Shaping a nanobody against a copper export regulator

The surface we are looking at belongs to the copper export regulator of Piscirickettsia salmonis. It consists of a short, tyrosine-rich strand with an available backbone edge, together with the neighbouring helices, and our binder, a nanobody, lies across it. Every structure here is predicted, and every effect comes from a computed assessment of the interface, with nothing measured.

Here is the target: MAIRFYEKKGLLPKARRAANGYRYYHADVLKQLSLINNAKKAGFSLAEVRELIDLSQAKEKTASAVKKQLAEKITEVKEKITALMAVERSLTHLNATCSGQMPASVCPIIQKLSSNKKAEDG

And here is the starting nanobody: QVQLQESGGGLVQAGGSLRLSCAASGRTDSIPWMAWFRQTPGKEREFVAAISTKEPILLYADSVKGRLTISRGNAKNTVSLQMNVLKPDDTAVYYCAAFPELTLDGSAYWGQGTQVTVSS

The predicted pose of the binder on its target:
Amino acid sequence: MAIRFYEKKGLLPKARRAANGYRYYHADVLKQLSLINNAKKAGFSLAEVRELIDLSQAKEKTASAVKKQLAEKITEVKEKITALMAVERSLTHLNATCSGQMPASVCPIIQKLSSNKKAEDG
Amino acid sequence: QVQLQESGGGLVQAGGSLRLSCAASGRTDSIPWMAWFRQTPGKEREFVAAISTKEPILLYADSVKGRLTISRGNAKNTVSLQMNVLKPDDTAVYYCAAFPELTLDGSAYWGQGTQVTVSS
């Protein structure tokens, strides 16, 4: 699934065609697939994954320019870590509000997940 | 649970050919990739080639492109590696692998390996 999708999104090089109609890729694609998969697991969007791939290839940029781009990406990663920690705290709190000794219809977890995007009065 | 059985290894003179085969058995319906790797003593396993079981897609290492050809075998759930114009540097244990996801870090099922020896 993923190889052709990522090629179409510009995350992998274009395949070459064999005489029998097969698409073939250079084995370096395996390294790029690993980077893509790891970044997606960390919560990066495809646009952010593209930026990481561009940095890893360091095309025709000065060392100063590469360092600046890396510093900006580090800041973005720190922001994602902070956001994920907030999500983890919220899920932990929700899990603690339900004893598991009640019908699902009155469970605070189910009620919160089922609610519309309205603020409590709040 | 996937079991892999390689066959076809052996001794051959430089410039010769061999055809390796790998048969997969067990729960093969969720394995979209089969591949060949090789290993010489003291070195890490080196990727050789992979073929998708779902789509007409191939991967090759640069070092073997044009000489080694992965294809689907004659029997169901088999793959072959046709090895032509063999060089002494191709001497290695060749391993078949089956991958749920084709990544260098991913889990794979491995065969026992088959020795290929190319004499000068």

We number straight along each chain, without an antibody scheme. At the outset, the binder's Pro56 and Leu58 in CDR2, with framework Tyr60, make backbone hydrogen bonds to target Arg23, Tyr25 and Ala27. The binder's Phe47, Leu59 and Leu104 gather around target Leu30, while Trp33 in CDR1 rests on target Ile3. Each mutant is made from the best design so far, the current lead, and compared with it.

Mutant 1. With threonine in place of Ile57 in CDR2, predicted affinity turns out about unchanged. The isoleucine lies against target Arg4 and Tyr25. Threonine keeps its branched shape but is smaller and more polar. This mutant cannot be placed reliably on the target, so we cannot say which contacts survive, and we keep the starting design.

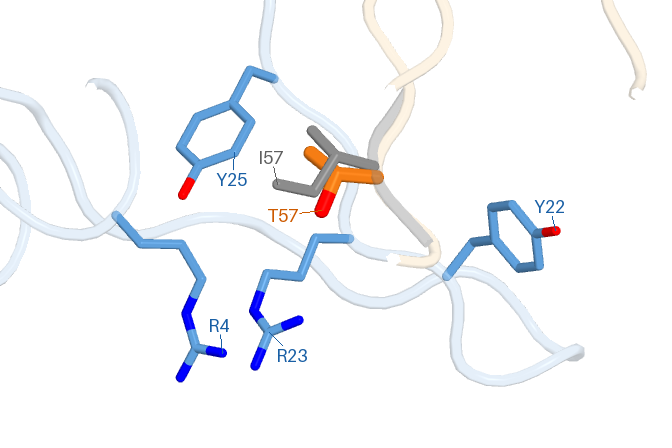
Threonine in place of binder Ile57, with the old side chain gray, the new one orange, and target Arg4, Tyr22, Arg23 and Tyr25 blue. Throughout, dashed lines are the polar contacts of just the one model drawn; the text follows the consensus of the predictions, so the two can differ.

Mutant 2. After three swaps in CDR3, valine in place of both Leu102 and Leu104 and lysine in place of Asp105, the binder is predicted to hold more loosely. Beforehand, Leu104 touches target Leu30, Asp105 grazes target Ser34, and Leu102 has no consistent partner. Shortening a hydrophobic contact or reversing a charge could each hurt, but the new pose is uncertain and the swaps come together.

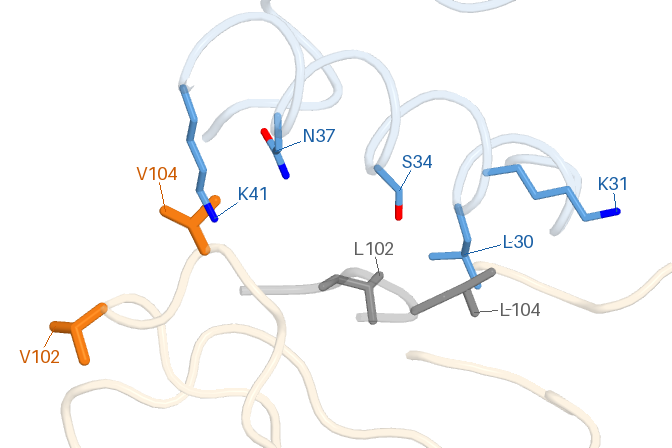
Valines in place of binder Leu102 and Leu104, overlaid on the earlier pose beside target Leu30, Ser34 and Asn37.

Mutant 3. Modelled binding with isoleucine in place of Leu59 in CDR2 is stronger. Leucine meets only target Leu30, whereas isoleucine reaches target Tyr25 and Val29 as well, although binder Lys65 leaves target Tyr24. The two side chains are the same size, so branching nearer the backbone probably fits this hydrophobic patch better. This becomes the current lead.

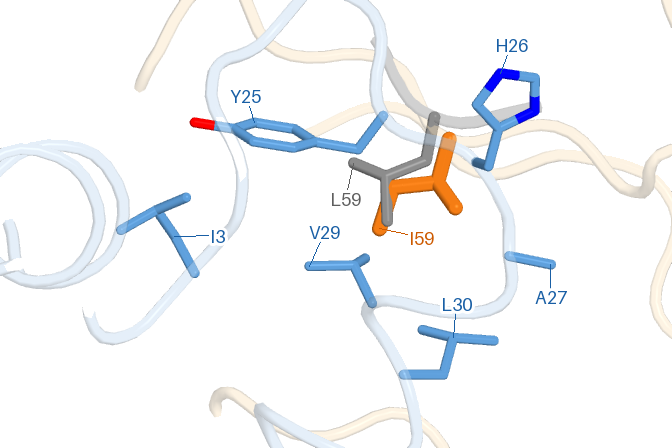
Isoleucine in place of binder Leu59, near target Tyr25, Val29 and Leu30.

Mutant 4. Computed affinity with glycine in place of Glu55 in CDR2 comes out lower. Glutamate leans on target Met1, and glycine finds no lasting partner. Binder Trp33, Thr103 and Asp105 also lose contacts, while Leu102 gains one with target Leu30. Such scattered changes suggest that removing this side chain disturbs how the whole binder sits.

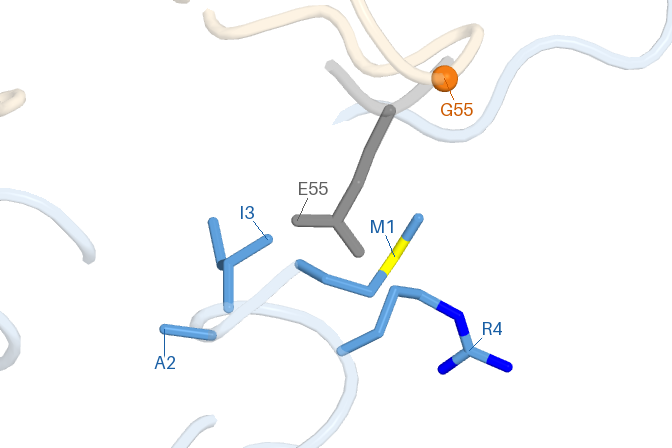
Glycine in place of binder Glu55, beside target Met1 through Arg4.

Mutant 5. With tryptophan in place of Leu102 in CDR3, the binder is expected to hold much as before. Leucine touches target Met1 and Ile3 in the current lead; the large ring instead spreads over target Ala2, Tyr6, Leu33, Ile36 and Asn37. Elsewhere, binder Glu55 gains target Arg4 and binder Leu58 loses target Tyr24. A wider footprint need not be a better one, and leucine stays.

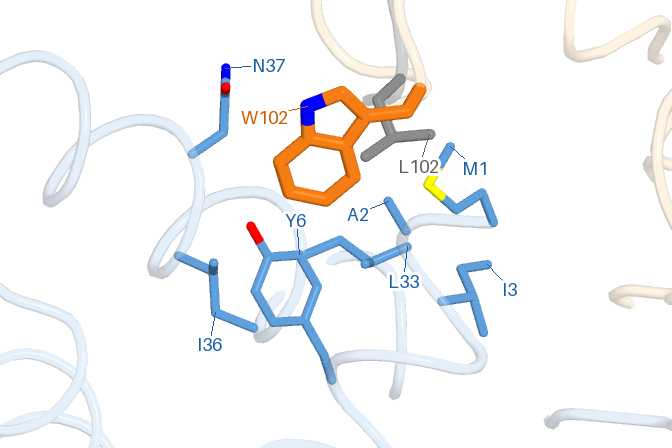
Tryptophan in place of binder Leu102, among target Ala2, Tyr6, Leu33, Ile36 and Asn37.

Mutant 6. Predicted binding with tryptophan in place of Pro56, threonine in place of Ile59 and asparagine in place of Leu102 is far weaker. The original residues cover, respectively, target Tyr22, the patch around target Leu30, and target Met1 and Ile3. No dependable pose emerges afterwards. Added bulk at the strand and polar groups at hydrophobic contacts are plausible causes that we cannot separate.

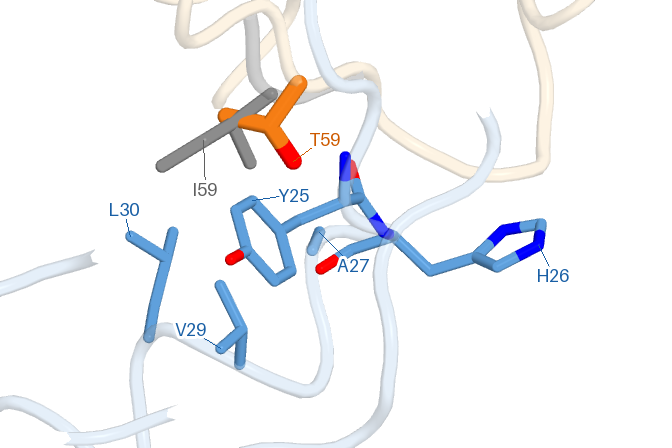
Threonine in place of binder Ile59, overlaid on the earlier pose near target Tyr25, Val29 and Leu30.

Mutant 7. With threonine in place of Ile57, now alongside Ile59, modelled affinity turns out essentially unchanged. Isoleucine here contacts target Ile3 and Tyr25, and threonine retains only the tyrosine. In the binder's framework, Asp62 settles against target His26, and Lys65 replaces Tyr60 against target Tyr24. A small branched residue seems tolerated, but the current lead stands.

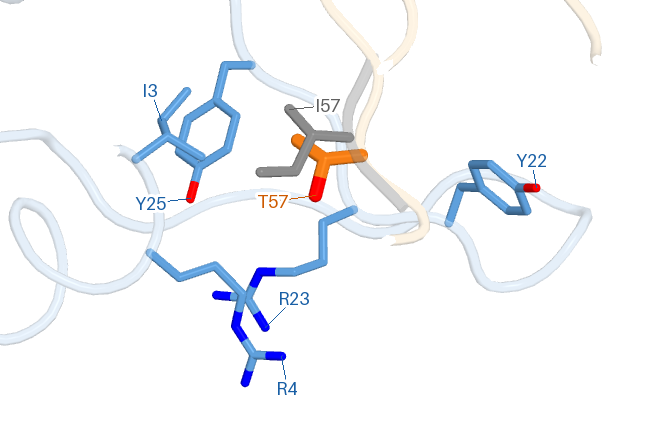
Threonine in place of binder Ile57, near target Ile3, Arg4 and Tyr25.

Mutant 8. With tyrosine in place of Glu55, the binder is predicted to attach more loosely. Both side chains touch target Met1, and binder Lys65 even regains target Tyr24, so the contacts do not explain the drop. Perhaps the negative charge matters near the start of the target chain.

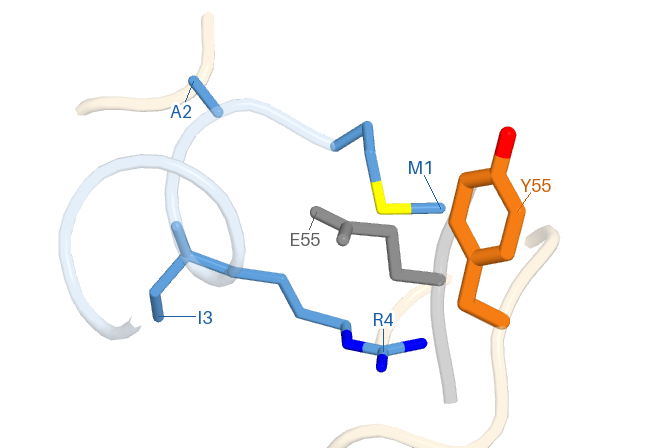
Tyrosine in place of binder Glu55, beside target Met1 through Arg4.

Mutant 9. Computed binding with glutamine in place of Ile59 is much weaker. Isoleucine nestles among target Tyr25, Val29 and Leu30, while the glutamine mutant has no trustworthy placement. This time the position is isolated. An amide needs hydrogen-bond partners, and this greasy patch probably offers too few to repay the cost of leaving water.

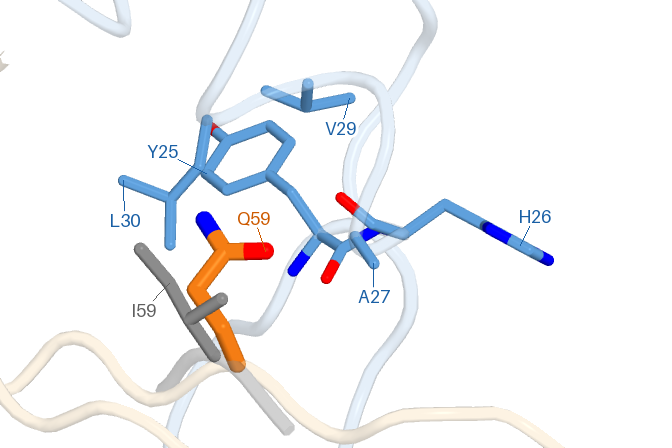
Glutamine in place of binder Ile59, with target Tyr25, Val29 and Leu30.

Mutant 10. With valine in place of Ile57, leucine in place of Ile59 and glycine in place of Thr103, predicted affinity ends up far lower. In the current lead, both isoleucines touch target Tyr25, and Thr103 in CDR3 meets target Asn37; the new contacts are unresolved. Leucine undoes our earlier gain, and glycine may loosen CDR3, but we cannot divide the loss among the swaps.

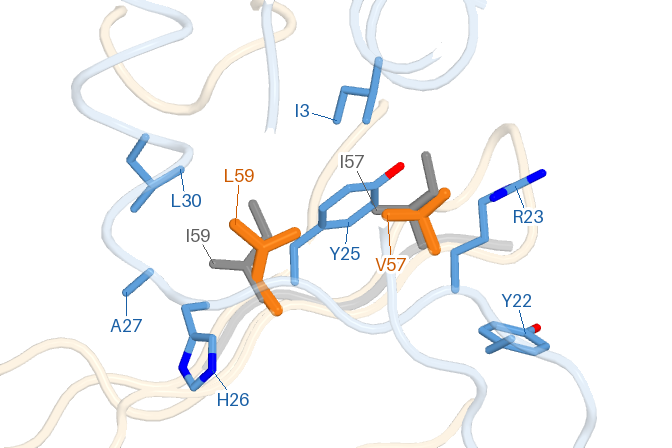
Leucine in place of binder Ile59 and valine in place of Ile57, near target Ile3, Tyr25 and Leu30.

Mutant 11. With leucine in place of Pro56, valine in place of Ile59 and glycine in place of Asp105, the binder is expected to hold about as well. Leu56 preserves proline's contact with target Tyr22 and its backbone bond to target Arg23. Val59 keeps target Tyr25 but trades Val29 and Leu30 for Ala27, and Gly105 gives up a hydrogen bond to target Ser34. Binder Leu102 picks up target Leu30, possibly compensating. We carry none of these forward.

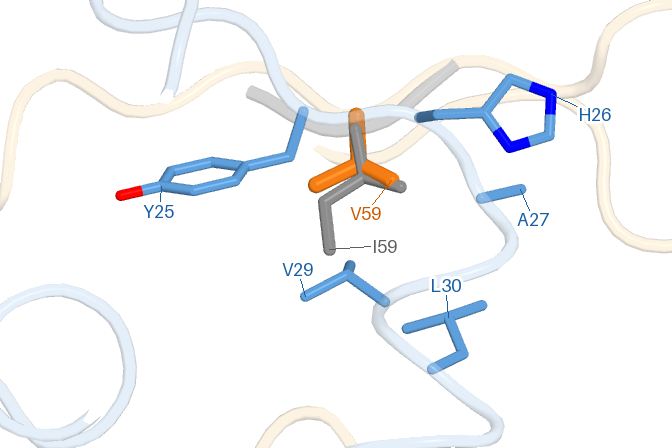
Valine in place of binder Ile59, with target Tyr25, Ala27, Val29 and Leu30.

Mutant 12. Modelled binding with isoleucine in place of Leu102 is about the same. The side chain moves from target Met1 and Ile3 to target Leu30, while binder Lys65 takes over from Leu58 at target Tyr24. As with tryptophan, one hydrophobic contact appears to substitute for another, and we retain leucine.

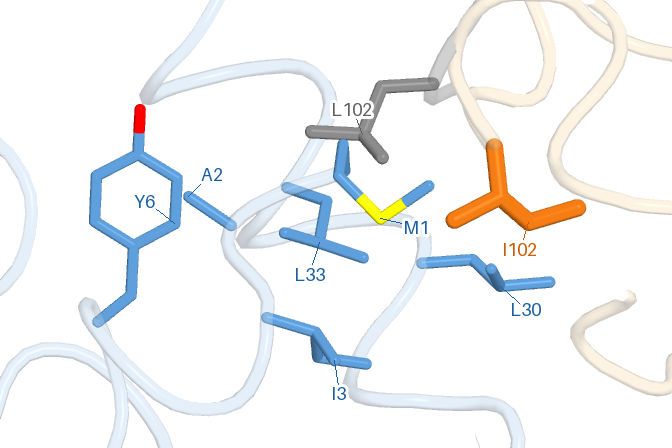
Isoleucine in place of binder Leu102, near target Met1, Ile3 and Leu30.

Mutant 13. Computed affinity with serine in place of Asp105 turns out roughly unchanged. Aspartate hydrogen-bonds to target Ser34, which the shorter serine only brushes. Meanwhile binder Glu101 gains a hydrogen bond to target Asn37. Either the old bond contributes little or the new one offsets it, and the current lead remains.

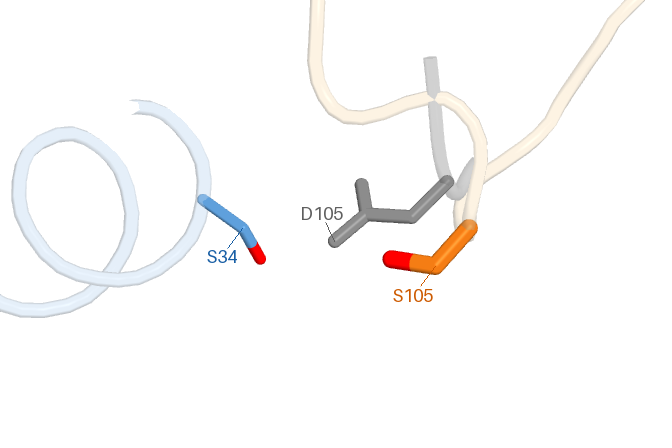
Serine in place of binder Asp105, beside target Ser34.

Mutant 14. With valine in place of Ile57, on its own, the binder is predicted to hold more tightly. Valine touches target Ile3 and Tyr25 just as isoleucine does, so we look to the neighbours. Binder Glu55 gains contact with target Ile3 and a hydrogen bond to the backbone of target Arg4. Binder Glu101 bonds to target Asn37, and binder Lys65 is no longer near the similarly charged target Arg16. Trimming one carbon while staying nonpolar may let the surfaces settle together. Val57 joins Ile59 in the current lead.

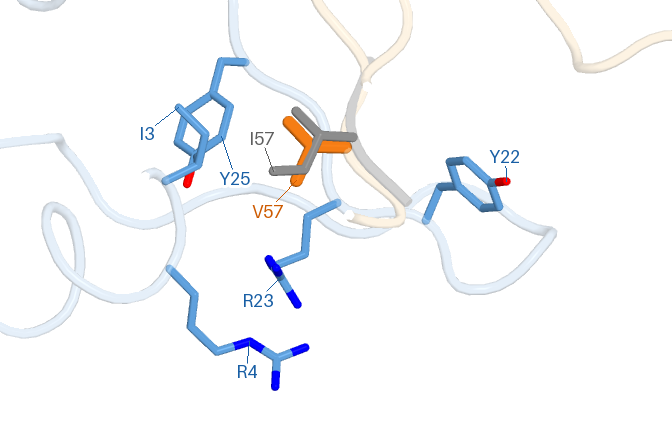
Valine in place of binder Ile57, near target Ile3, Arg4 and Tyr25.

Mutant 15. Predicted binding with tyrosine in place of Glu55, now alongside Val57, is far weaker. Here glutamate touches target Met1 and Ile3, accepts backbone hydrogen bonds from target Ile3 and Arg4, and forms a salt bridge with target Arg23. Tyrosine keeps only the methionine contact. The penalty exceeds that in mutant 8, plausibly because the carboxylate now does more.

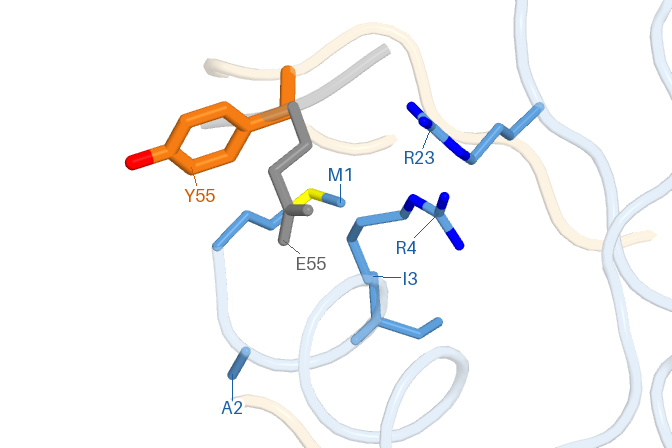
Tyrosine in place of binder Glu55, with target Met1, Ile3, Arg4 and Arg23.

Mutant 16. Modelled affinity with valine in place of Trp33 in CDR1 comes out lower. Tryptophan reaches target Ile3, and valine seems too short to do so. Binder Thr103 picks up target Leu33, but the hydrogen bonds from binder Glu55 to target Arg4 and from binder Glu101 to target Asn37 disappear. The ring may therefore also support the neighbouring loops.

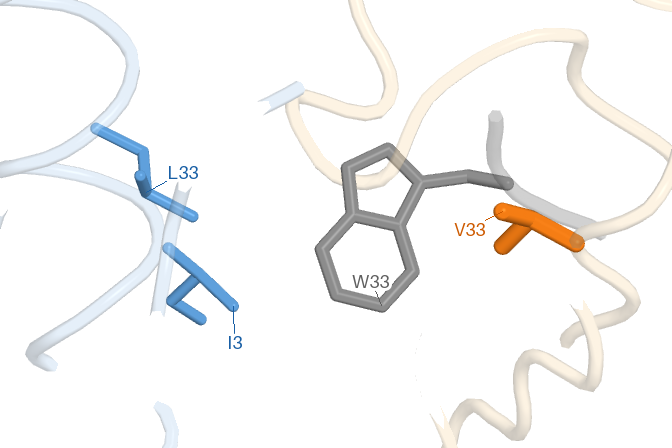
Valine in place of binder Trp33, near target Ile3 and Leu33.

Mutant 17. With glycine in place of Leu58 in CDR2, the binder is expected to hold more loosely. The backbone bonds to target Arg23 and Tyr25 survive, but the side-chain contacts with target Tyr22 and Tyr24 vanish, and binder Glu55 loses part of its grip. Strand pairing apparently benefits from a hydrophobic side chain covering those rings, and glycine's flexibility may add to the cost.

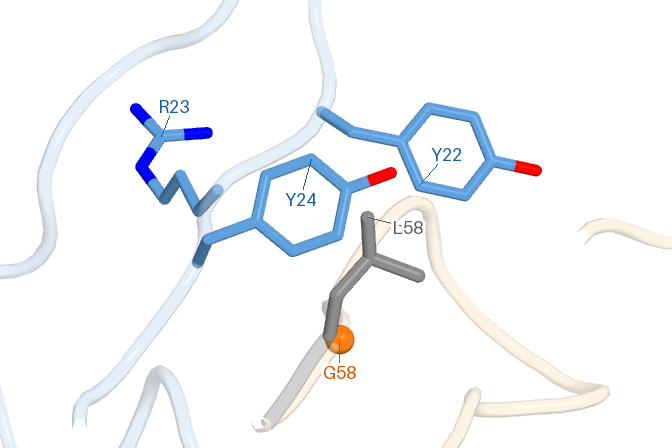
Glycine in place of binder Leu58, beside target Tyr22, Arg23 and Tyr24.

Mutant 18. Computed binding with phenylalanine in place of Pro32 and aspartate in place of both Glu101 and Thr103 is stronger. In CDR1, Phe32 reaches target Ile3, where proline has no regular partner. In CDR3, Asp101 keeps glutamate's hydrogen bond to target Asn37 and salt bridge to target Lys41, and now also rests against that asparagine. Asp103 keeps threonine's contact with target Asn37 and takes over the bond to target Ser34 from binder Asp105. Binder Leu102 gains target Ile3, Tyr6 and Asn37. Both hydrophobic cover and polar pairing may help, though no swap is isolated, and we keep all three.

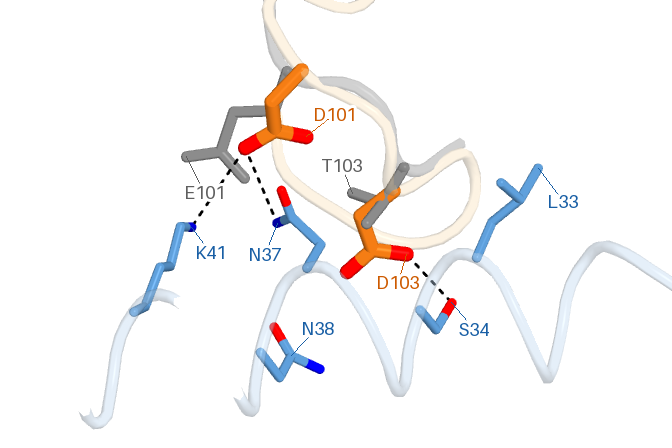
Aspartates in place of binder Glu101 and Thr103, facing target Ser34, Asn37 and Lys41.

That mutant is our best design overall, carrying Phe32, Val57, Ile59, Asp101 and Asp103. It is predicted to bind far better than the starting nanobody, with moderate confidence in the modelled interface.

Here is its sequence: QVQLQESGGGLVQAGGSLRLSCAASGRTDSIFWMAWFRQTPGKEREFVAAISTKEPVLIYADSVKGRLTISRGNAKNTVSLQMNVLKPDDTAVYYCAAFPDLDLDGSAYWGQGTQVTVSS

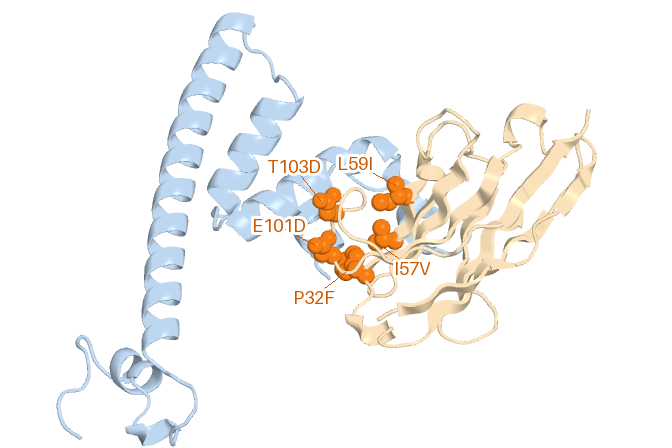
The whole final complex, with the target pale blue, the binder pale orange, and side chains that differ from the start as orange spheres.

So what does this target want from a binder? The predictions favor a backbone paired with the target strand through binder positions 56, 58 and 60, supported by well-fitted hydrophobic side chains. That means leucine at 58 over target Tyr22 and Tyr24, compact valine at 57, and isoleucine at 59 against target Tyr25, Val29 and Leu30. They also favor glutamate at binder position 55 to meet the backbone at the start of the target chain, and tryptophan at binder position 33 against target Ile3.

As a group, phenylalanine at binder position 32 and aspartates at 101 and 103 are favored too, with the acids facing target Ser34, Asn37 and Lys41. There is more freedom at binder position 102, which accepts several hydrophobic shapes, and at 105, which accepts serine. What the predictions tell us to avoid is a polar side chain at binder position 59, losing the carboxylate at 55, or cutting back the large side chains at 33 and 58.